# A minibinder against a betaproteobacterial N-acetyltransferase domain

Picture a tryptophan on a strand, with an alanine and a phenylalanine from a neighbouring helix resting against it. The tryptophan belonged to our target, an N-acetyltransferase domain-containing protein from Betaproteobacteria, and the helix to an 82-residue minibinder.

Target sequence: MALELVYEIKKATQDDCLSIAKIHVLSWQYAYCDLLPSDYLAQLSVEKREATWRNALNTGSSQVLVAQSGDGLLGFISFAPCRDEDAASDQAEIWSLYVSPAHWSAGVGLALYCAAKALIQEQGFKALSLWVLAGNQRALQFYTKAGFTPDLSKTFELAGVELQELRLVQGIA

Starting binder: SLEERAAELLEKAIRDGALDVFQANQALALLKFGLREGAEAVARDVAEDYPEFGFSEEEKEEFVERLLRVLERRGYREVRID

Computed backbone of the complex, before any changes:
Amino acid sequence: MALELVYEIKKATQDDCLSIAKIHVLSWQYAYCDLLPSDYLAQLSVEKREATWRNALNTGSSQVLVAQSGDGLLGFISFAPCRDEDAASDQAEIWSLYVSPAHWSAGVGLALYCAAKALIQEQGFKALSLWVLAGNQRALQFYTKAGFTPDLSKTFELAGVELQELRLVQGIA
Amino acid sequence: SLEERAAELLEKAIRDGALDVFQANQALALLKFGLREGAEAVARDVAEDYPEFGFSEEEKEEFVERLLRVLERRGYREVRID
């Protein structure tokens, strides 16, 4: 027997930004709980992230979709033209994809990704990229099955910890 | 030098939580899309939170460029799926 969660994918509005920020902070705390100091993760500000998301929507610097079930959000995805210095003008990037932990394993992440990819293709982009932590096997498996392959690795420091990220790329003509 | 002071300020601001790394990456996106005022506002707010660093108004304007170079070199990005 399959249980189906009823939700719809829609464009984010200003009214969604607080919920987006809460999911974003919680997801970072889950993603980095074994990698970054606990006091650093505890200090992450929902308020600062909410303001940043409001700015992103106001400026149109990124496109954001949400998965909404009733009056609650299950997750969100953001995308825009690729930020990387070596990107062609027809390359897009997924900037964020997060699902509320309460609704993991319900297929929400795949639905958000597929909806975003369709819009990215409709908008004329020919390639898609994203960055993911090297140790995030769940995300790596997902994007590998979706047709991404790694092409670049970088390290960065956050809160005194050195982290490695991989860029994954895919042609989407 | 200004670059050394900017790097020290960036490290302190991130460590203290005065600058969120997602906020910094949004500032870089604003610059790429020609919305410089928003990125400069972020850098100015950080400099104002740390007056002991003594940035002049001219130095605050250049801080955005230094912040973005440091962040680009470090590459703060992530994507996560459940």
């Amino acid at each position: 027997m399959a249980l189906e969660l009823v939700y719809e994918i829609k464009k984010a509005t200003q009214d969604d930004c607080l919920s987006i920020a809460k999911i974003h902070v919680l997801s970072w705390q889950y993603a980095y709980c074994d990698l970054l100091p606990s006091d650093y993760l505890a200090q992450l500000s929902v308020e600062k992230r909410e303001a940043t998301w409001r700015n992103a929507l106001n400026t149109g610097s990124s496109q954001v979709l949400v998965a909404q079930s009733g009056d609650g959000l299950l997750g969100f995805i953001s995308f825009a033209p690729c930020r990387d210095e070596d990107a062609a003008s027809d390359q897009a990037e997924i900037w964020s994809l997060y699902v509320s932990p309460a609704h993991w394993s319900a297929g929400v992440g795949l639905a958000l990704y597929c909806a975003a990819k369709a819009l990215i293709q409709e908008q004329g982009f020919k390639a898609l990229s994203l960055w993911v932590l090297a140790g995030n096997q769940r995300a790596l498996q997902f994007y590998t099955k979706a047709g991404f392959t790694p092409d670049l690795s970088k390290t960065f420091e956050l809160a005194g910890v050195e982290l490695q990220e991989l860029r994954l790329v895919q042609g989407i003509a | 030098s200004l670059e050394e002071r900017a790097a020290e300020l960036l490290e302190k601001a991130i460590r203290d939580g005065a600058l969120d790394v997602f906020q910094a990456n949004q500032a870089l996106a604003l610059l790429k899309f020609g919305l410089r005022e928003g990125a400069e506002a972020v850098a100015r707010d950080v400099a104002e939170d740390y007056p002991e660093f003594g940035f002049s108004e001219e130095e605050k304007e250049e801080f955005v460029e230094r912040l973005l170079r440091v962040l680009e070199r470090r590459g703060y990005r992530e994507v996560r799926i459940d």

That tryptophan was W95. A script chose the binder's mutations, and each round was compared with the best design so far, the current lead. Every structure and binding effect here came from computation, with nothing measured.

## The binder's loops and helix 2

Round 1 combined A18V, V21T and G75R. Here's my read: probably a large gain in affinity. Binder A18 had made a backbone hydrogen bond to target K48, V21 had packed on target W28 and L158, and G75 had lacked a steady partner. The replacements only grazed the target, but the pose shifted: binder V42, D49 and R80 settled on target N55, K48 and W131 respectively, while V79 left W131. That reseating may explain the gain, though no single mutation could be credited. All three were carried forward.

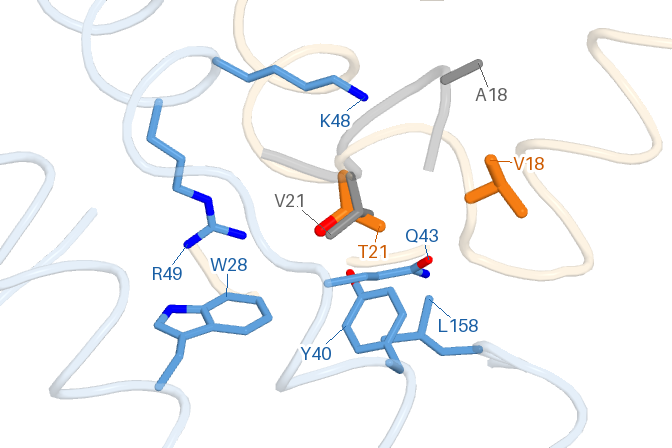
V21T and A18V near target W28, Y40, K48 and L158, with old side chains gray, new ones orange and target residues blue. Dashes in these pictures mark polar contacts in a single prediction; the text counts only contacts that most of the models share.

Round 2 brought G17T, F22Y and K32Y. With this variant, binding was expected to fall far below the current lead's, and no reliable pose emerged. Binder G17 had brushed target Y40 and Q43, F22 had nestled among target H24, R49, T52 and W53, and K32 had packed and hydrogen-bonded at target R83. A hydroxyl might crowd the phenylalanine's niche, but the other mutations could equally have been responsible.

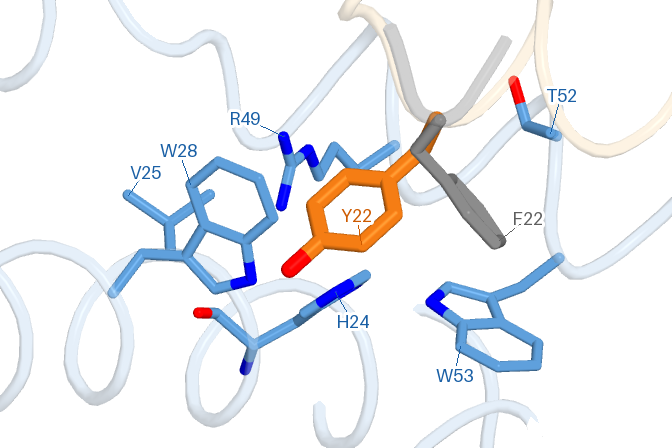
F22Y laid onto the earlier pose, beside target H24, R49, T52 and W53.

In round 3, D20E, R80K and D82N together were predicted to be very harmful to binding. Binder D20 and D82 had formed salt bridges with target R49 and R83, and R80 had lain against target W131, K154 and E165. The variant found no dependable pose. Salt bridges rely on both reach and charge, so even these conservative swaps might matter, though their effects could not be separated.

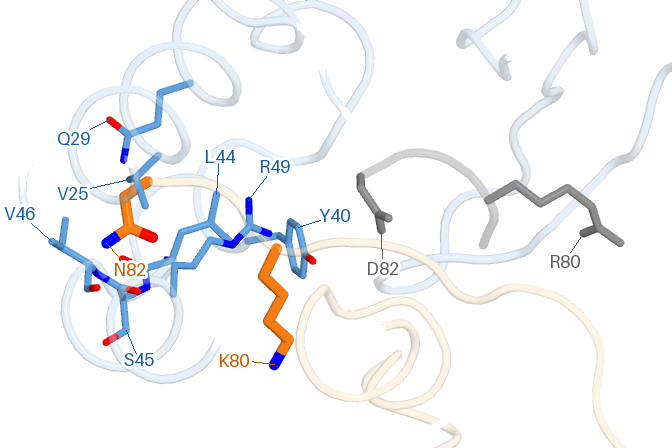
D82N and R80K laid onto the earlier pose, with target V25, Q29, Y40 and R49.

Round 4 was A24V, and my guess from the modelling is that it strengthened binding. Neither side chain touched the target steadily. Elsewhere, binder R15 gained packing on target E157 and a backbone hydrogen bond with A159. The effect was presumably indirect, perhaps through the binder's own packing. This became the current lead.

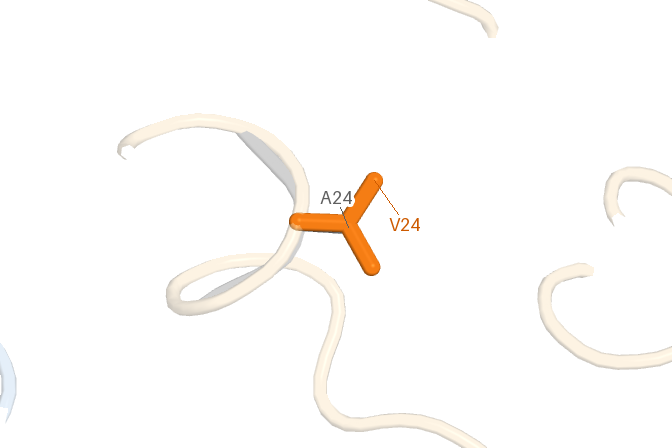
A24V, with no target residue close enough to be drawn.

## The tail and the face toward target R83

Round 5's binder, with E78F, was a far weaker predicted hit than the current lead. The glutamate had only skimmed target F156 and E165, yet the variant had no convincing pose. Such faint contacts did not explain the loss.

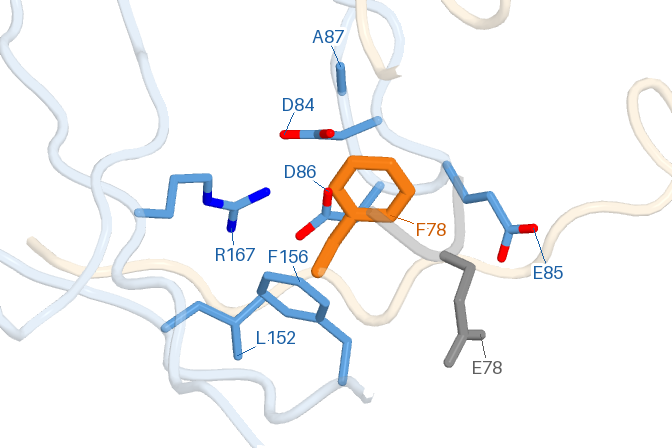
E78F laid onto the earlier pose, near target D84, E85, F156 and R167.

My read on round 6, A29L: probably a large loss in affinity. The alanine had sat against target W95, and with leucine the model could not place the binder reliably. I infer that a methyl group filled the available space, so a longer side chain held the helix away.

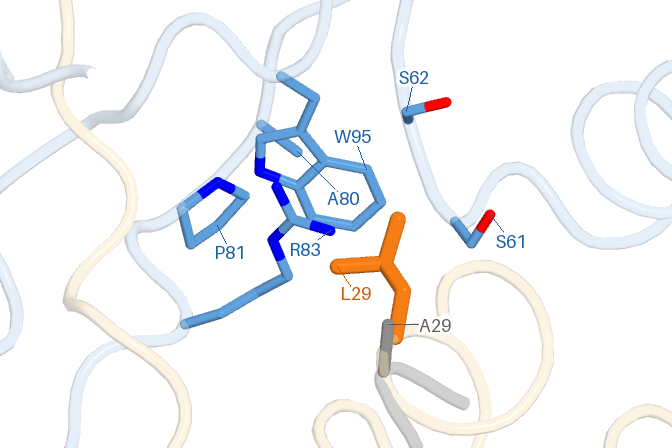
A29L laid onto the earlier pose, beside target P81, R83 and W95.

With K32E in round 7, binding was expected to decrease sharply. The lysine had packed on target R83, and the glutamate variant lacked a settled pose. An acid beside an arginine sounds attractive, but the target's acidic D84 lay next door. Lysine's long, flexible chain and positive charge may have suited that mixed surface better.

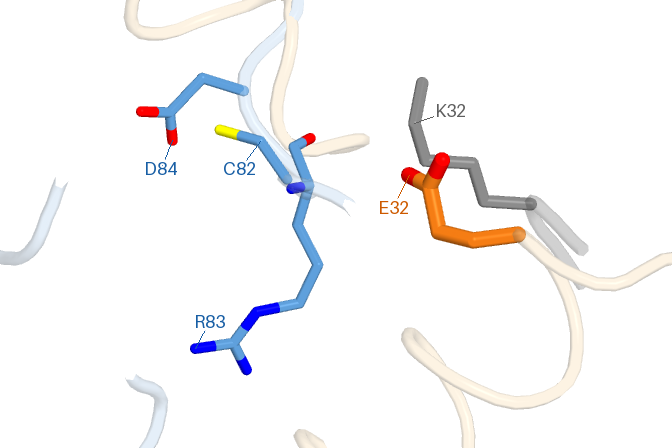
K32E laid onto the earlier pose, beside target C82, R83 and D84.

For predicted binding, round 8's Y76F was inconsequential. The tyrosine had packed on target E85 and hydrogen-bonded to it through the backbone, whereas phenylalanine kept no lasting contact. Those interactions apparently contributed little, and the current lead kept its tyrosine.

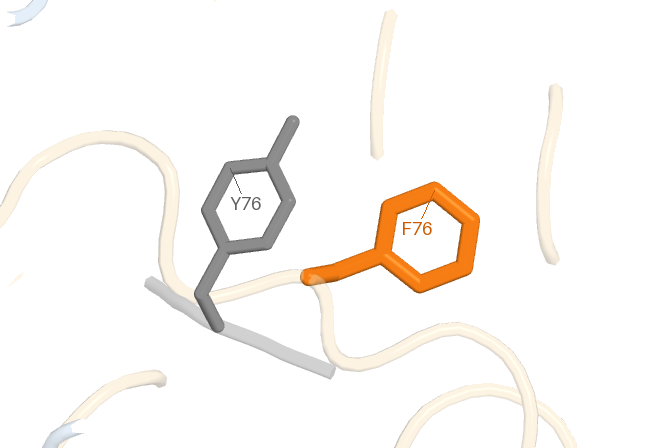
Y76F, with the old binder laid onto the new pose and no target residue close enough to be drawn.

## Helix 3 and the tail

Round 9 tried V42I, which I would guess strengthened the modelled binding. Both residues packed on target N55, while the contact with target S61 passed from binder L30 to L35. Isoleucine keeps valine's branching and adds one carbon, which plausibly made for a snugger fit. The mutation joined the current lead.

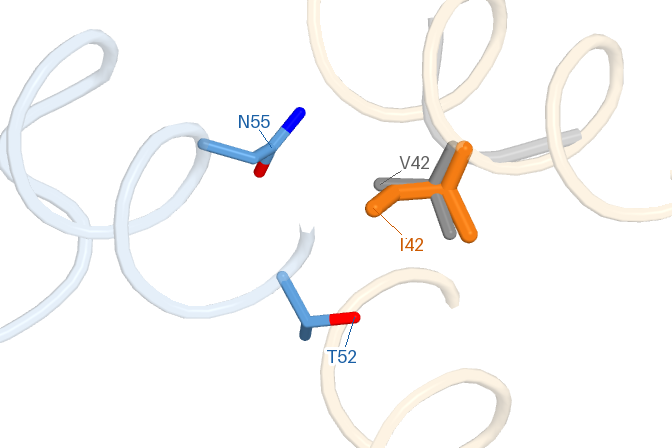
V42I beside target T52 and N55.

Round 10's binder, carrying N25M, I42A and R80K, came out as a much weaker predicted hit. Binder N25 had grazed target R83, I42 had rested on N55, and R80 had engaged W131, K154 and E165. The variant docked differently, with M25 on target A111 and C114, K80 backbone-bonded to target L3, and A42 without a steady partner. Any of the mutations might have dislodged it.

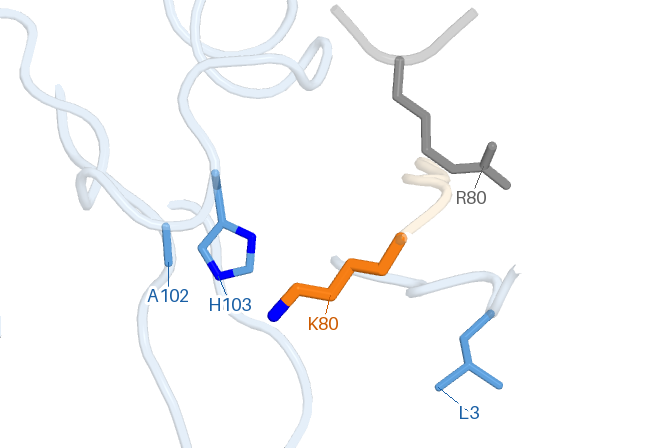
R80K near target L3, A102 and H103, with the old binder laid onto the new pose.

Here's how I read round 11, V79P: probably a loss in affinity. Proline packed on target F156 just as valine had. But binder R77 lost its packing on target R83 and its salt bridge to D84, which R80 took over. Proline restricts the backbone, so it may have bent the tail into a less favorable path.

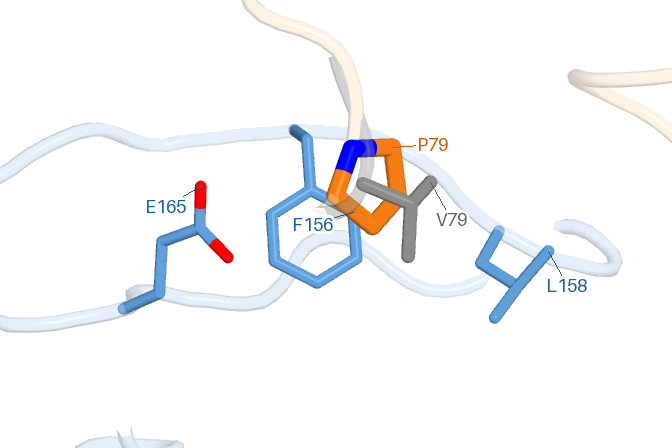
V79P beside target F156, L158 and E165.

Once R80I was made in round 12, binding was expected to decrease. Isoleucine kept the packing on target W131 but lost arginine's contact with K154 and its salt bridge and backbone hydrogen bond to E165. Binder I81 also came off target W131 and V132, and R15 lost its bond to A159. New contacts, from binder T21 to target L158 and binder R75 to target E85, apparently did not compensate. Arginine seemed to offer both a packing surface and a useful charge.

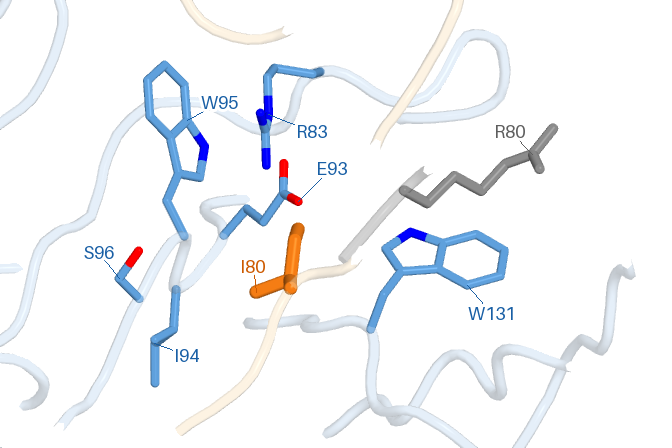
R80I near target R83, E93, W95 and W131, with the old binder laid onto the new pose.

## Around target N55

Round 13's Q26F was computed to be highly harmful to binding. Glutamine had packed on target T52 and A56 and hydrogen-bonded to N55 and S61. The ring kept that packing and reached W95, but could not make those bonds. Although binder K32 and F33 gained contacts around target R83, binder I42 slipped off N55, D20 lost packing on R49, and R15 let go of A159. This spot apparently valued polar pairing over bulk.

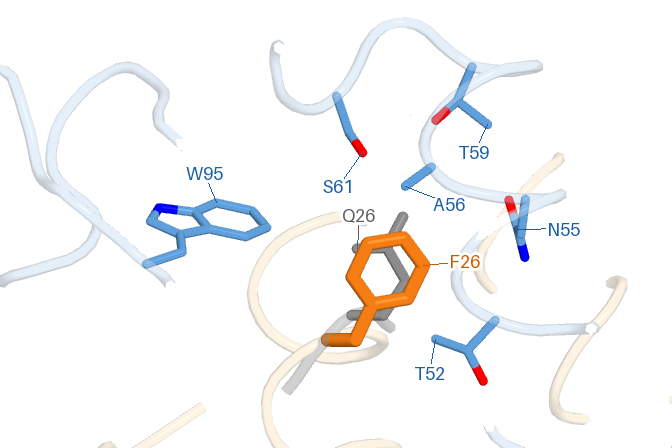
Q26F among target T52, N55, A56, S61 and W95.

My guess on round 14 is that G38A greatly weakened predicted binding. The backbone hydrogen bond to target N55 survived, but binder F33 lost target P81 and L35 lost target S61. Perhaps even a methyl group was too much for this close approach, or disturbed the adjoining loop.

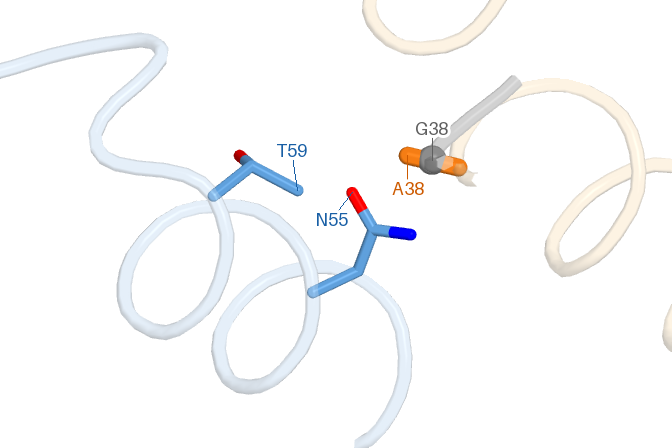
G38A beside target N55 and T59.

In round 15, the binder with I42F was a weaker predicted hit than the current lead. Isoleucine had packed on target N55, whereas phenylalanine held no steady contact, and binder D20 lost its packing on target R49. Taken with V42I, this suggested room for a little more aliphatic bulk, but a poor fit for a rigid ring.

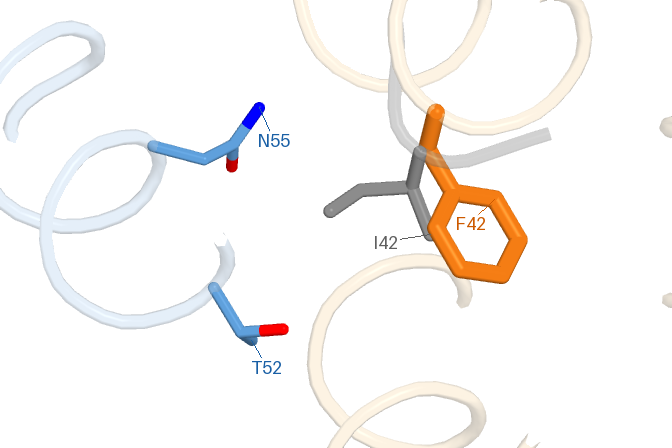
I42F beside target T52 and N55.

## What this target wants

The best design came from round 9 and carried A18V, V21T, A24V, V42I and G75R. It was predicted to bind far better than the start, with a confidently modelled interface.

Final binder: SLEERAAELLEKAIRDGVLDTFQVNQALALLKFGLREGAEAIARDVAEDYPEFGFSEEEKEEFVERLLRVLERRRYREVRID

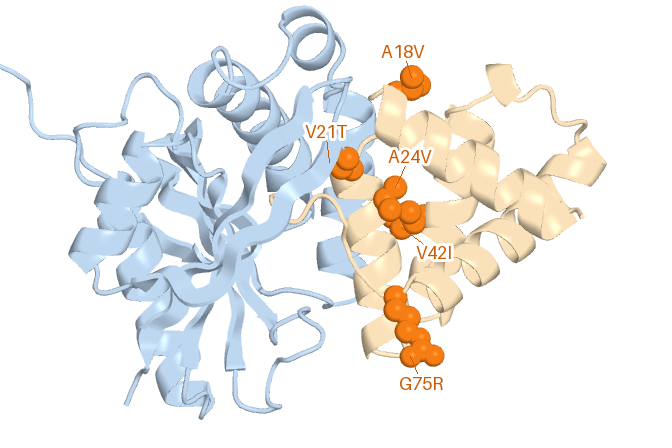
The final complex, with the target pale blue, the binder pale orange and side chains that differ from the start as orange spheres.

Along the binder's helix 2, the predictions favored a hydrogen-bonding glutamine at 26 for target N55 and S61, a small alanine at 29 against W95, and lysine over glutamate at 32 beside R83. Binder F22 and F33 supplied aromatic packing on target W53 and W95 respectively, and D20 paired with target R49, though none was tested alone. In helix 3, the predictions favored glycine at 38 and a medium, branched side chain at 42, both facing target N55. Away from the contact surface, valine was preferred at 24.

In the tail, they favored valine over proline at 79 on target F156, and arginine at 80 for target W131 and E165. Binder R77 paired with target D84 and E93, and I81 packed among target W28, Y32 and W131, though neither was varied.

What the predictions disfavored most consistently was misplaced bulk: phenylalanine at binder positions 26, 42 or 78, leucine at 29, and even alanine at 38.